The target was a bacterial 3-dehydroquinate dehydratase, an enzyme that converts 3-dehydroquinate to 3-dehydroshikimate. The site comprised an exposed strand and the helices and loops around it, and the binder was a 77-residue miniprotein. Binding was judged from predicted structures, so neither structures nor outcomes were measured.

Target sequence: MVRLDIMKILVLEGPNLNMVGIRETETYGGISSSDQKSSIDAWAKSKDISLTFKNISEEGSIVDCINDSAVLFEALIINPGALSHSSFSIRDALKGLAIPVVEVHLSAVHSRDESWRKQLVTADAGQPVISGFGFEGYKMAIRFLTDS

Starting binder: MEYTAKLDKEDGYYYVEAPIPDGDPDRRVRIHLSTKDREDLIRLLEALLEYLDEDGDDDEAAKEAVRELIDELRRRQ

The two are predicted to dock like this:
């Protein structure tokens, strides 16, 4: 077995997150999800971190991907999209996972609702949650996972 | 009041609410960092400091506020 100094991280996105920048308003007119992820990937490579991005719309396939992730990856960053509010199956898969997990949401939560974490079924699995940074939230998650 | 770390007594979760350092004082974008573990909250705040540093917005007041939050959390053993 060859030991690797490069940390392997899976970034798993739920439904419609590959459409960001196409459907949502952009100040720069067309900075796509793909462009943002390419920038984050280059940044991670400069830090000896290997990122794999997956976008999966079907809940059961997300669960399978989570359950298989510990075989290939040393950490998971998950953005479950709208499924974060409803999927007990994703929550349970995250709760059983043996590698570190960070949950990321691109948009800010309403500041008036102090119990916003309770509205995220997936967050009940106990992982840290980062929200409101847009795609930079993935970089924050990586910093959290790699700084010890 | 811009940067706060709170323990939610009902859930036992720590969280932070802070403005995004985009340079517009009238735009209110909230960052929420939450975890049940105080050490993880400190690590999340350290990640926030690196974000503020690396992305070059030069908001020294925000960085100092976050450092003070980290120091406060470390003192509350």
């Amino acid at each position: 077995m060859v030991r690797l100094d490069i940390m392997k991280i899976l970034v798993l996105e739920g439904p419609n997150l590959n459409m960001v920048g196409i459907r949502e308003t952009e100040t720069y007119g067309g900075i796509s999800s793909s462009d943002q992820k390419s920038s984050i990937d280059a940044w991670a490579k400069s830090k000896d971190i290997s990122l794999t991005f997956k976008n999966i719309s079907e809940e059961g396939s997300i669960v399978d991907c989570i359950n298989d992730s510990a075989v290939l990856f040393e950490a998971l960053i998950i953005n479950p999209g709208a499924l974060s509010h409803s999927s007990f199956s994703i929550r349970d898969a995250l709760k059983g996972l043996a590698i570190p997990v960070v949950e990321v949401h691109l948009s800010a939560v309403h500041s008036r609702d102090e119990s916003w974490r309770k509205q995220l079924v997936t967050a009940d699995a106990g992982q840290p949650v980062i929200s409101g940074f847009g795609f930079e939230g993935y970089k924050m998650a990586i910093r959290f996972l790699t700084d010890s | 009041m811009e940067y706060t770390a709170k323990l939610d007594k009902e859930d036992g979760y720590y969280y932070v609410e802070a403005p995004i350092p985009d340079g517009d004082p009238d735009r209110r974008v909230r960052i929420h960092l939450s975890t049940k573990d105080r050490e993880d909250l400190i690590r999340l705040l350290e990640a926030l400091l690196e974000y503020l540093d690396e992305d070059g917005d030069d908001d020294e007041a925000a960085k100092e506020a976050v450092r003070e939050l980290i120091d406060e959390l470390r003192r509350r053993q």

In the starting model, the binder's third strand paired with the target backbone at V129 and S131. Its first helix lay across target P128, I130, F133, M140 and F144, with charged side chains near target R143. Each design was built on the best so far, the incumbent, and compared with it. Substitutions always refer to the binder.

Given L44->I, the model expected diminished binding. From the first helix, L44 had packed against target P128, I130 and F144. Isoleucine kept the latter two but lost P128, and new contacts elsewhere did not compensate. Branching nearer the backbone probably suited this hydrophobic patch less well.

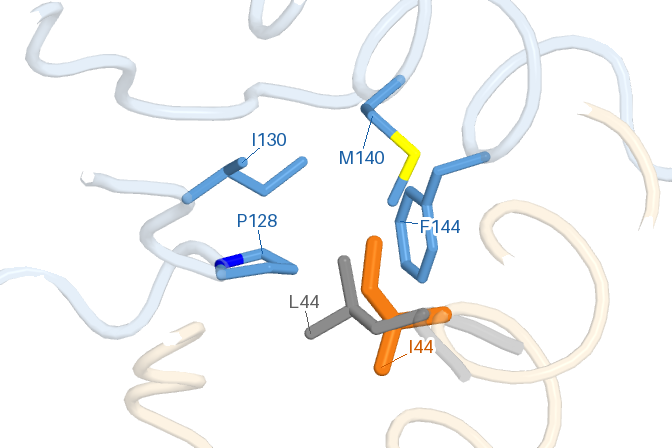
L44->I beside target P128, I130, M140 and F144, with the old side chain gray, the new one orange and target residues blue. These views use one predicted model apiece and draw its polar contacts as dashes; the text goes by what most predictions agree on, which may be fewer bonds.

Computed for Y13->W: tighter binding to the target. On the second strand, tyrosine had rested against target R117. Tryptophan kept that contact and reached target A123, so its broader ring plausibly buried more surface. This design became the incumbent.

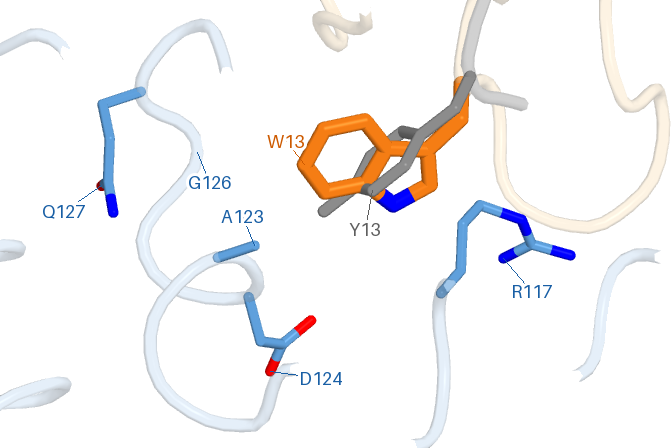
Y13->W with target R117, A123 and G126.

The predicted effect of L44->Y on binding was strongly detrimental. Leucine had nestled among target P128, I130 and F144, whereas the tyrosine design could not be placed reliably. Together with the isoleucine result, this suggested a patch selective for leucine's size and shape.

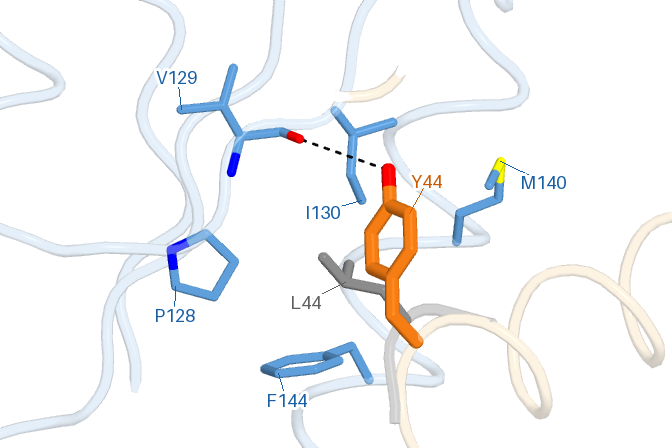
L44->Y among target P128, I130, M140 and F144.

Given R30->D, the model expected essentially unaltered binding. This third-strand arginine had only grazed target A108, H110, S131 and G132, and aspartate grazed just the last two. Reversing so loosely engaged a charge apparently mattered little, and the incumbent stayed.

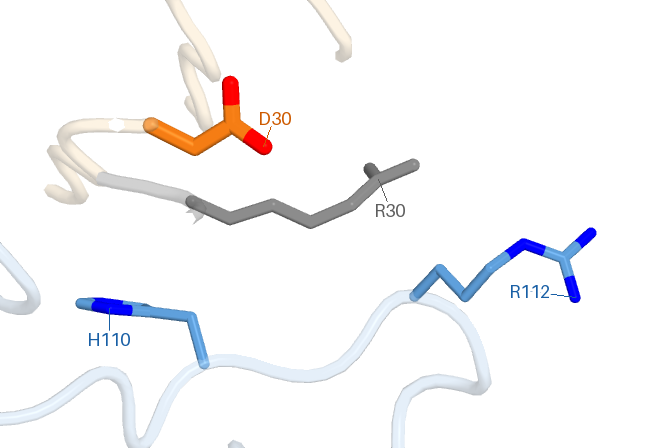
R30->D near target H110 and R112.

Computed for Y15->F + A47->G: weaker binding. Neither ring at second-strand position 15 touched the target consistently. In the helix, A47 had packed against target M140 and R143, which glycine hardly reached. Losing that methyl group, and alanine's helical preference, was the likelier cause, though the substitutions were not separated.

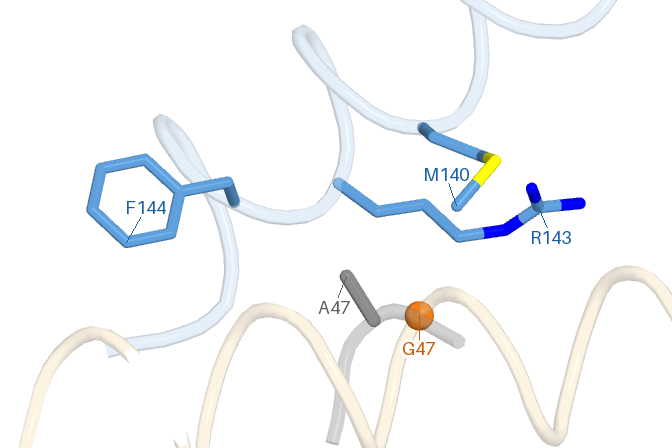
A47->G facing target M140, R143 and F144.

The effect of L48->W on predicted binding was about neutral. This helix position already touched target F133, and tryptophan added target M140. Binder Y51 lost its own contact with M140, however, so the larger ring may merely have redistributed the packing. It was not retained.

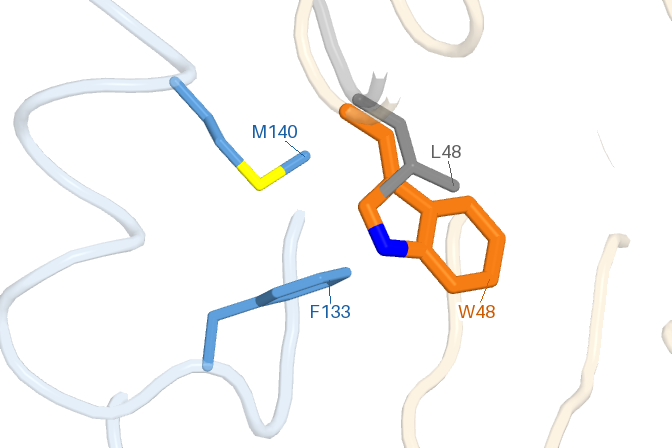
L48->W against target F133 and M140.

Given W13->E + S34->W, the model expected binding to fall. Glutamate formed a salt bridge with target R117 but gave up A123. On the third strand, position 34 kept its backbone hydrogen bond to target V129, while its packing moved from W116 to A123 and V129. Losing the ring at 13 may have cost more than the salt bridge returned, but either substitution could have been responsible.

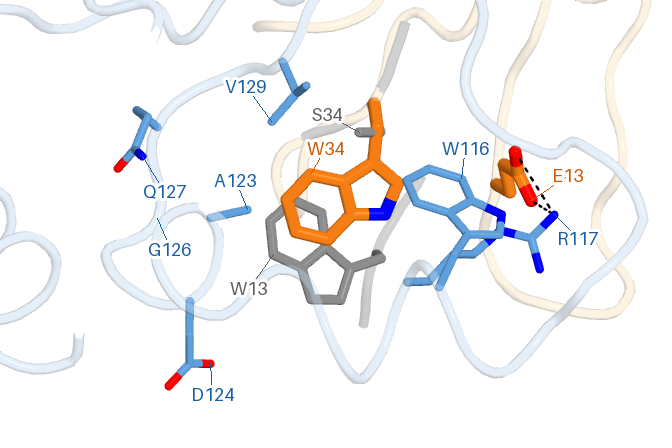
W13->E + S34->W with target W116, R117, A123 and V129.

Computed for L44->Y + L48->V: much weaker binding. The leucines had covered target P128, I130, F133 and F144, and no dependable pose emerged without them. Tyrosine alone had already given this result, so little could be learned about valine.

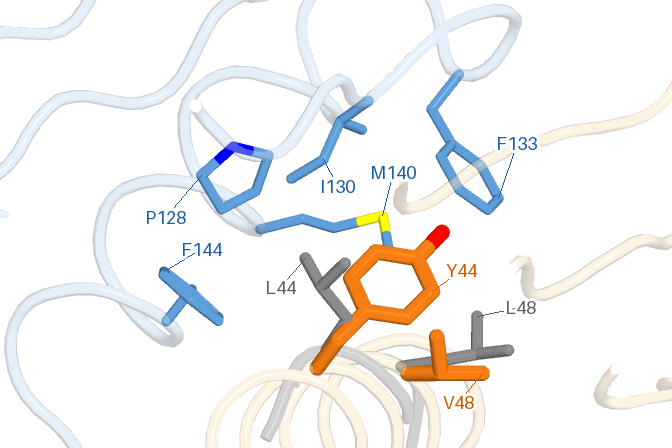
L44->Y + L48->V near target P128, I130, F133 and F144.

The modelled effect of H32->F + E46->Q on binding was roughly neutral. On the third strand, phenylalanine gave up histidine's hydrogen bond and packing with target H110, settled against G132 and F133, and preserved the backbone bond to S131. Binder I31 and L33 lost F133, suggesting an exchange of contacts. In the helix, E46 had only brushed target D147, and glutamine made no lasting contact. Neither substitution was kept.

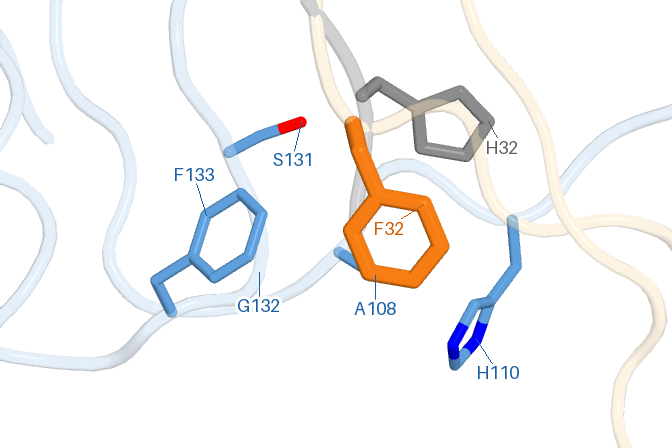
H32->F with target H110, S131, G132 and F133.

Given K36->L + E54->K, the model expected greatly diminished binding and found no convincing pose. K36, in a loop, had scarcely touched target D124. Helix residue E54 had hydrogen-bonded to target W43 and formed a salt bridge with target R143. A positive charge facing that arginine was the more plausible culprit, although it was not tested alone.

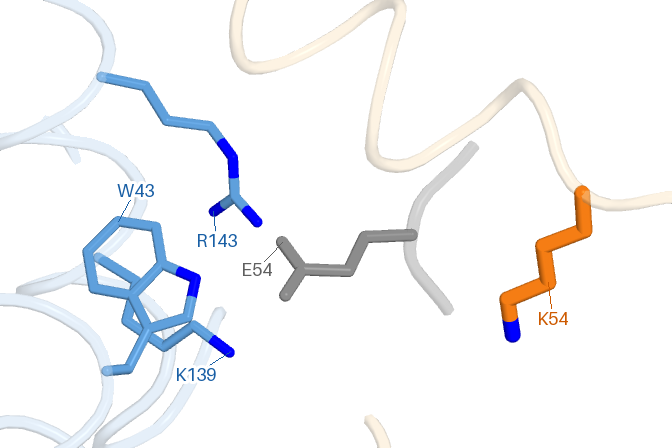
E54->K laid onto the earlier design's pose, near target W43, K139 and R143.

Computed for K6->A + I31->M: weaker binding. First-strand position 6 had no persistent target contact before or after. On the third strand, methionine kept isoleucine's contact with target F133 and added G132. The contacts did not explain the decline.

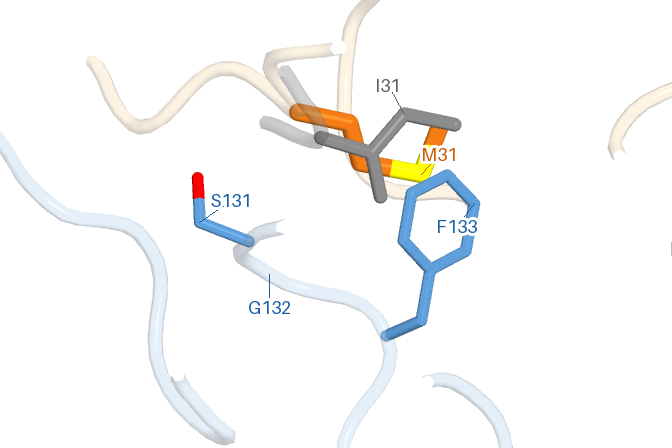
I31->M beside target S131, G132 and F133.

The predicted effect of H32->N + E54->L on binding was severely detrimental. Asparagine touched target W116 but lost both H110 and the backbone hydrogen bond to S131. Leucine lost the bond to target W43 and the salt bridge to R143. Strand pairing and the helix's polar contacts suffered together, so the blame could not be divided.

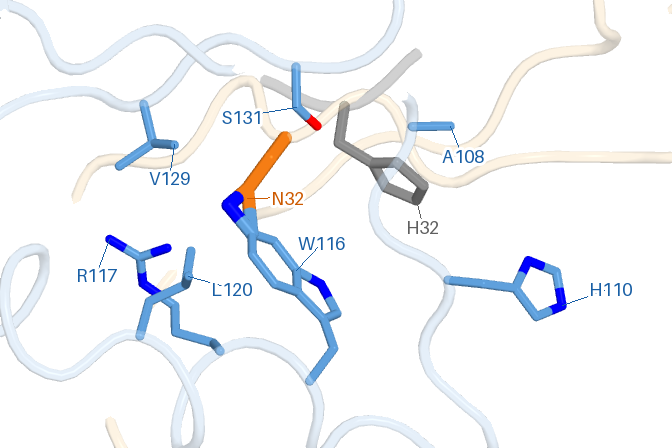
H32->N with target H110, W116 and S131.

Given E10->R + I31->V, the model expected improved binding. On the first strand, E10 had made no regular contact in the incumbent, whereas arginine packed against target R112 and hydrogen-bonded to its backbone. Valine touched target G132 as well as F133, and binder I20 also reached F133. Methionine had gained G132 too, in a design predicted to be weaker, so that contact alone was an unlikely explanation. Both substitutions entered the incumbent, their separate contributions unknown.

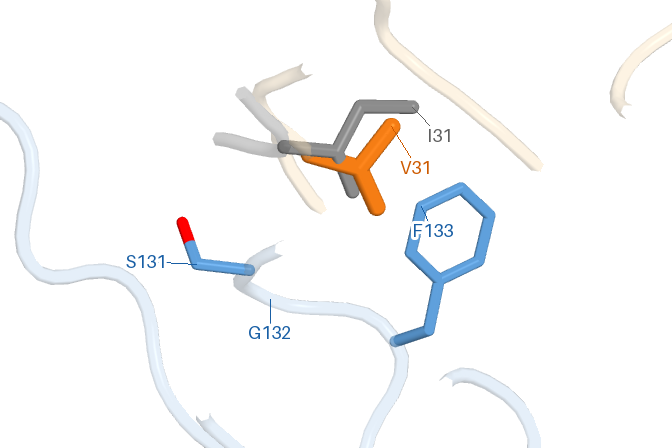
I31->V beside target S131, G132 and F133.

Computed for D8->F + R30->D: tighter binding. First-strand D8 had been disengaged, and phenylalanine now packed against target R112, as aromatic rings often do with arginine. R30 had by then come close to the like charge of R112; aspartate removed that pairing and only skimmed target S131 and G132. The earlier neutral result for R30->D pointed toward F8, but relief of repulsion could also have helped in this new setting. The pair was carried forward.

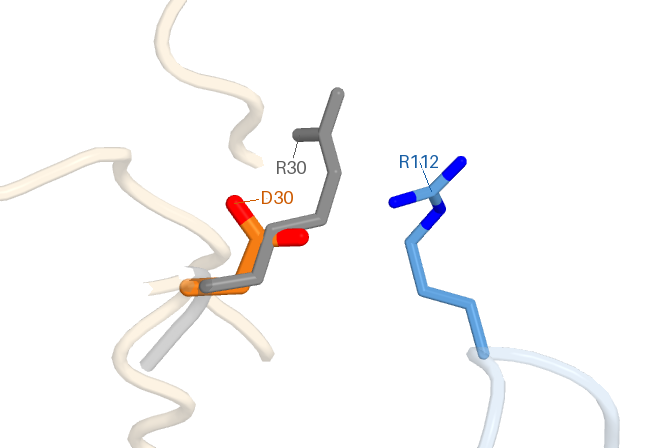
R30->D near target R112.

The effect of E50->D on computed binding was about neutral. From the helix, glutamate had formed a salt bridge with target R143 and a hydrogen bond to S148. The shorter aspartate lost both and sat near the like charge of target D147. Those bonds were apparently dispensable, perhaps because they were exposed to solvent. The incumbent was unchanged.

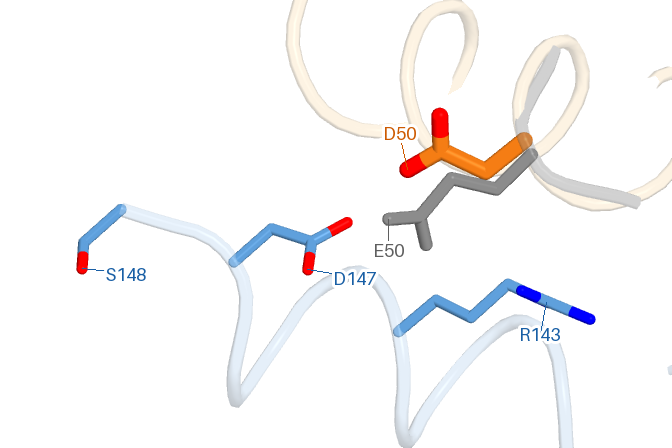
E50->D with target R143, D147 and S148.

Given R43->K, the model expected much the same binding. This helix arginine had packed on target F144 and hydrogen-bonded to its backbone. Lysine kept only the packing, suggesting that the aliphatic stem mattered more than the bond. The incumbent again stood.

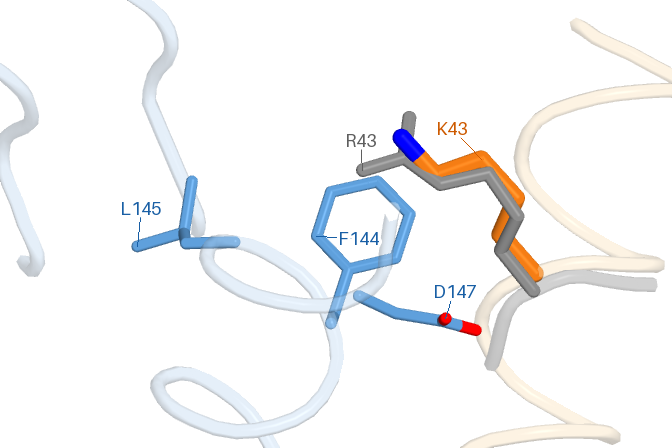
R43->K beside target F144, L145 and D147.

The best design carried D8->F + E10->R + Y13->W + R30->D + I31->V. It was predicted to bind far better than the start, with a confidently modelled interface in which binder R10 had shifted to a salt bridge with target E114.

Final binder: MEYTAKLFKRDGWYYVEAPIPDGDPDRRVDVHLSTKDREDLIRLLEALLEYLDEDGDDDEAAKEAVRELIDELRRRQ

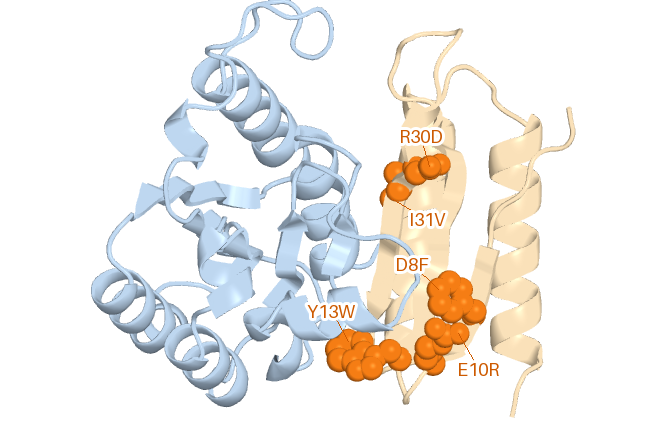
The final complex, with the target pale blue, the binder pale orange and side chains that differ from the start as orange spheres.

Overall, the predictions favored a binder strand paired through positions 32 and 34 with target S131 and V129, beside a helix covering the hydrophobic patch around target I130, M140 and F144. They favored leucine at binder position 44 and tryptophan at 13, against target R117. Evidence from paired substitutions also supported alanine at 47, glutamate at 54 facing target R143, valine at 31 on target F133, and phenylalanine at 8 with arginine at 10 along target R112 and E114. Aspartate at 30 avoided a like charge near target R112, while positions 43, 48 and 50 tolerated the alternatives tried. The predictions argued against isoleucine or tyrosine at 44 and, less certainly, against glycine at 47, giving up the acid at 54 or disrupting the strand pairing.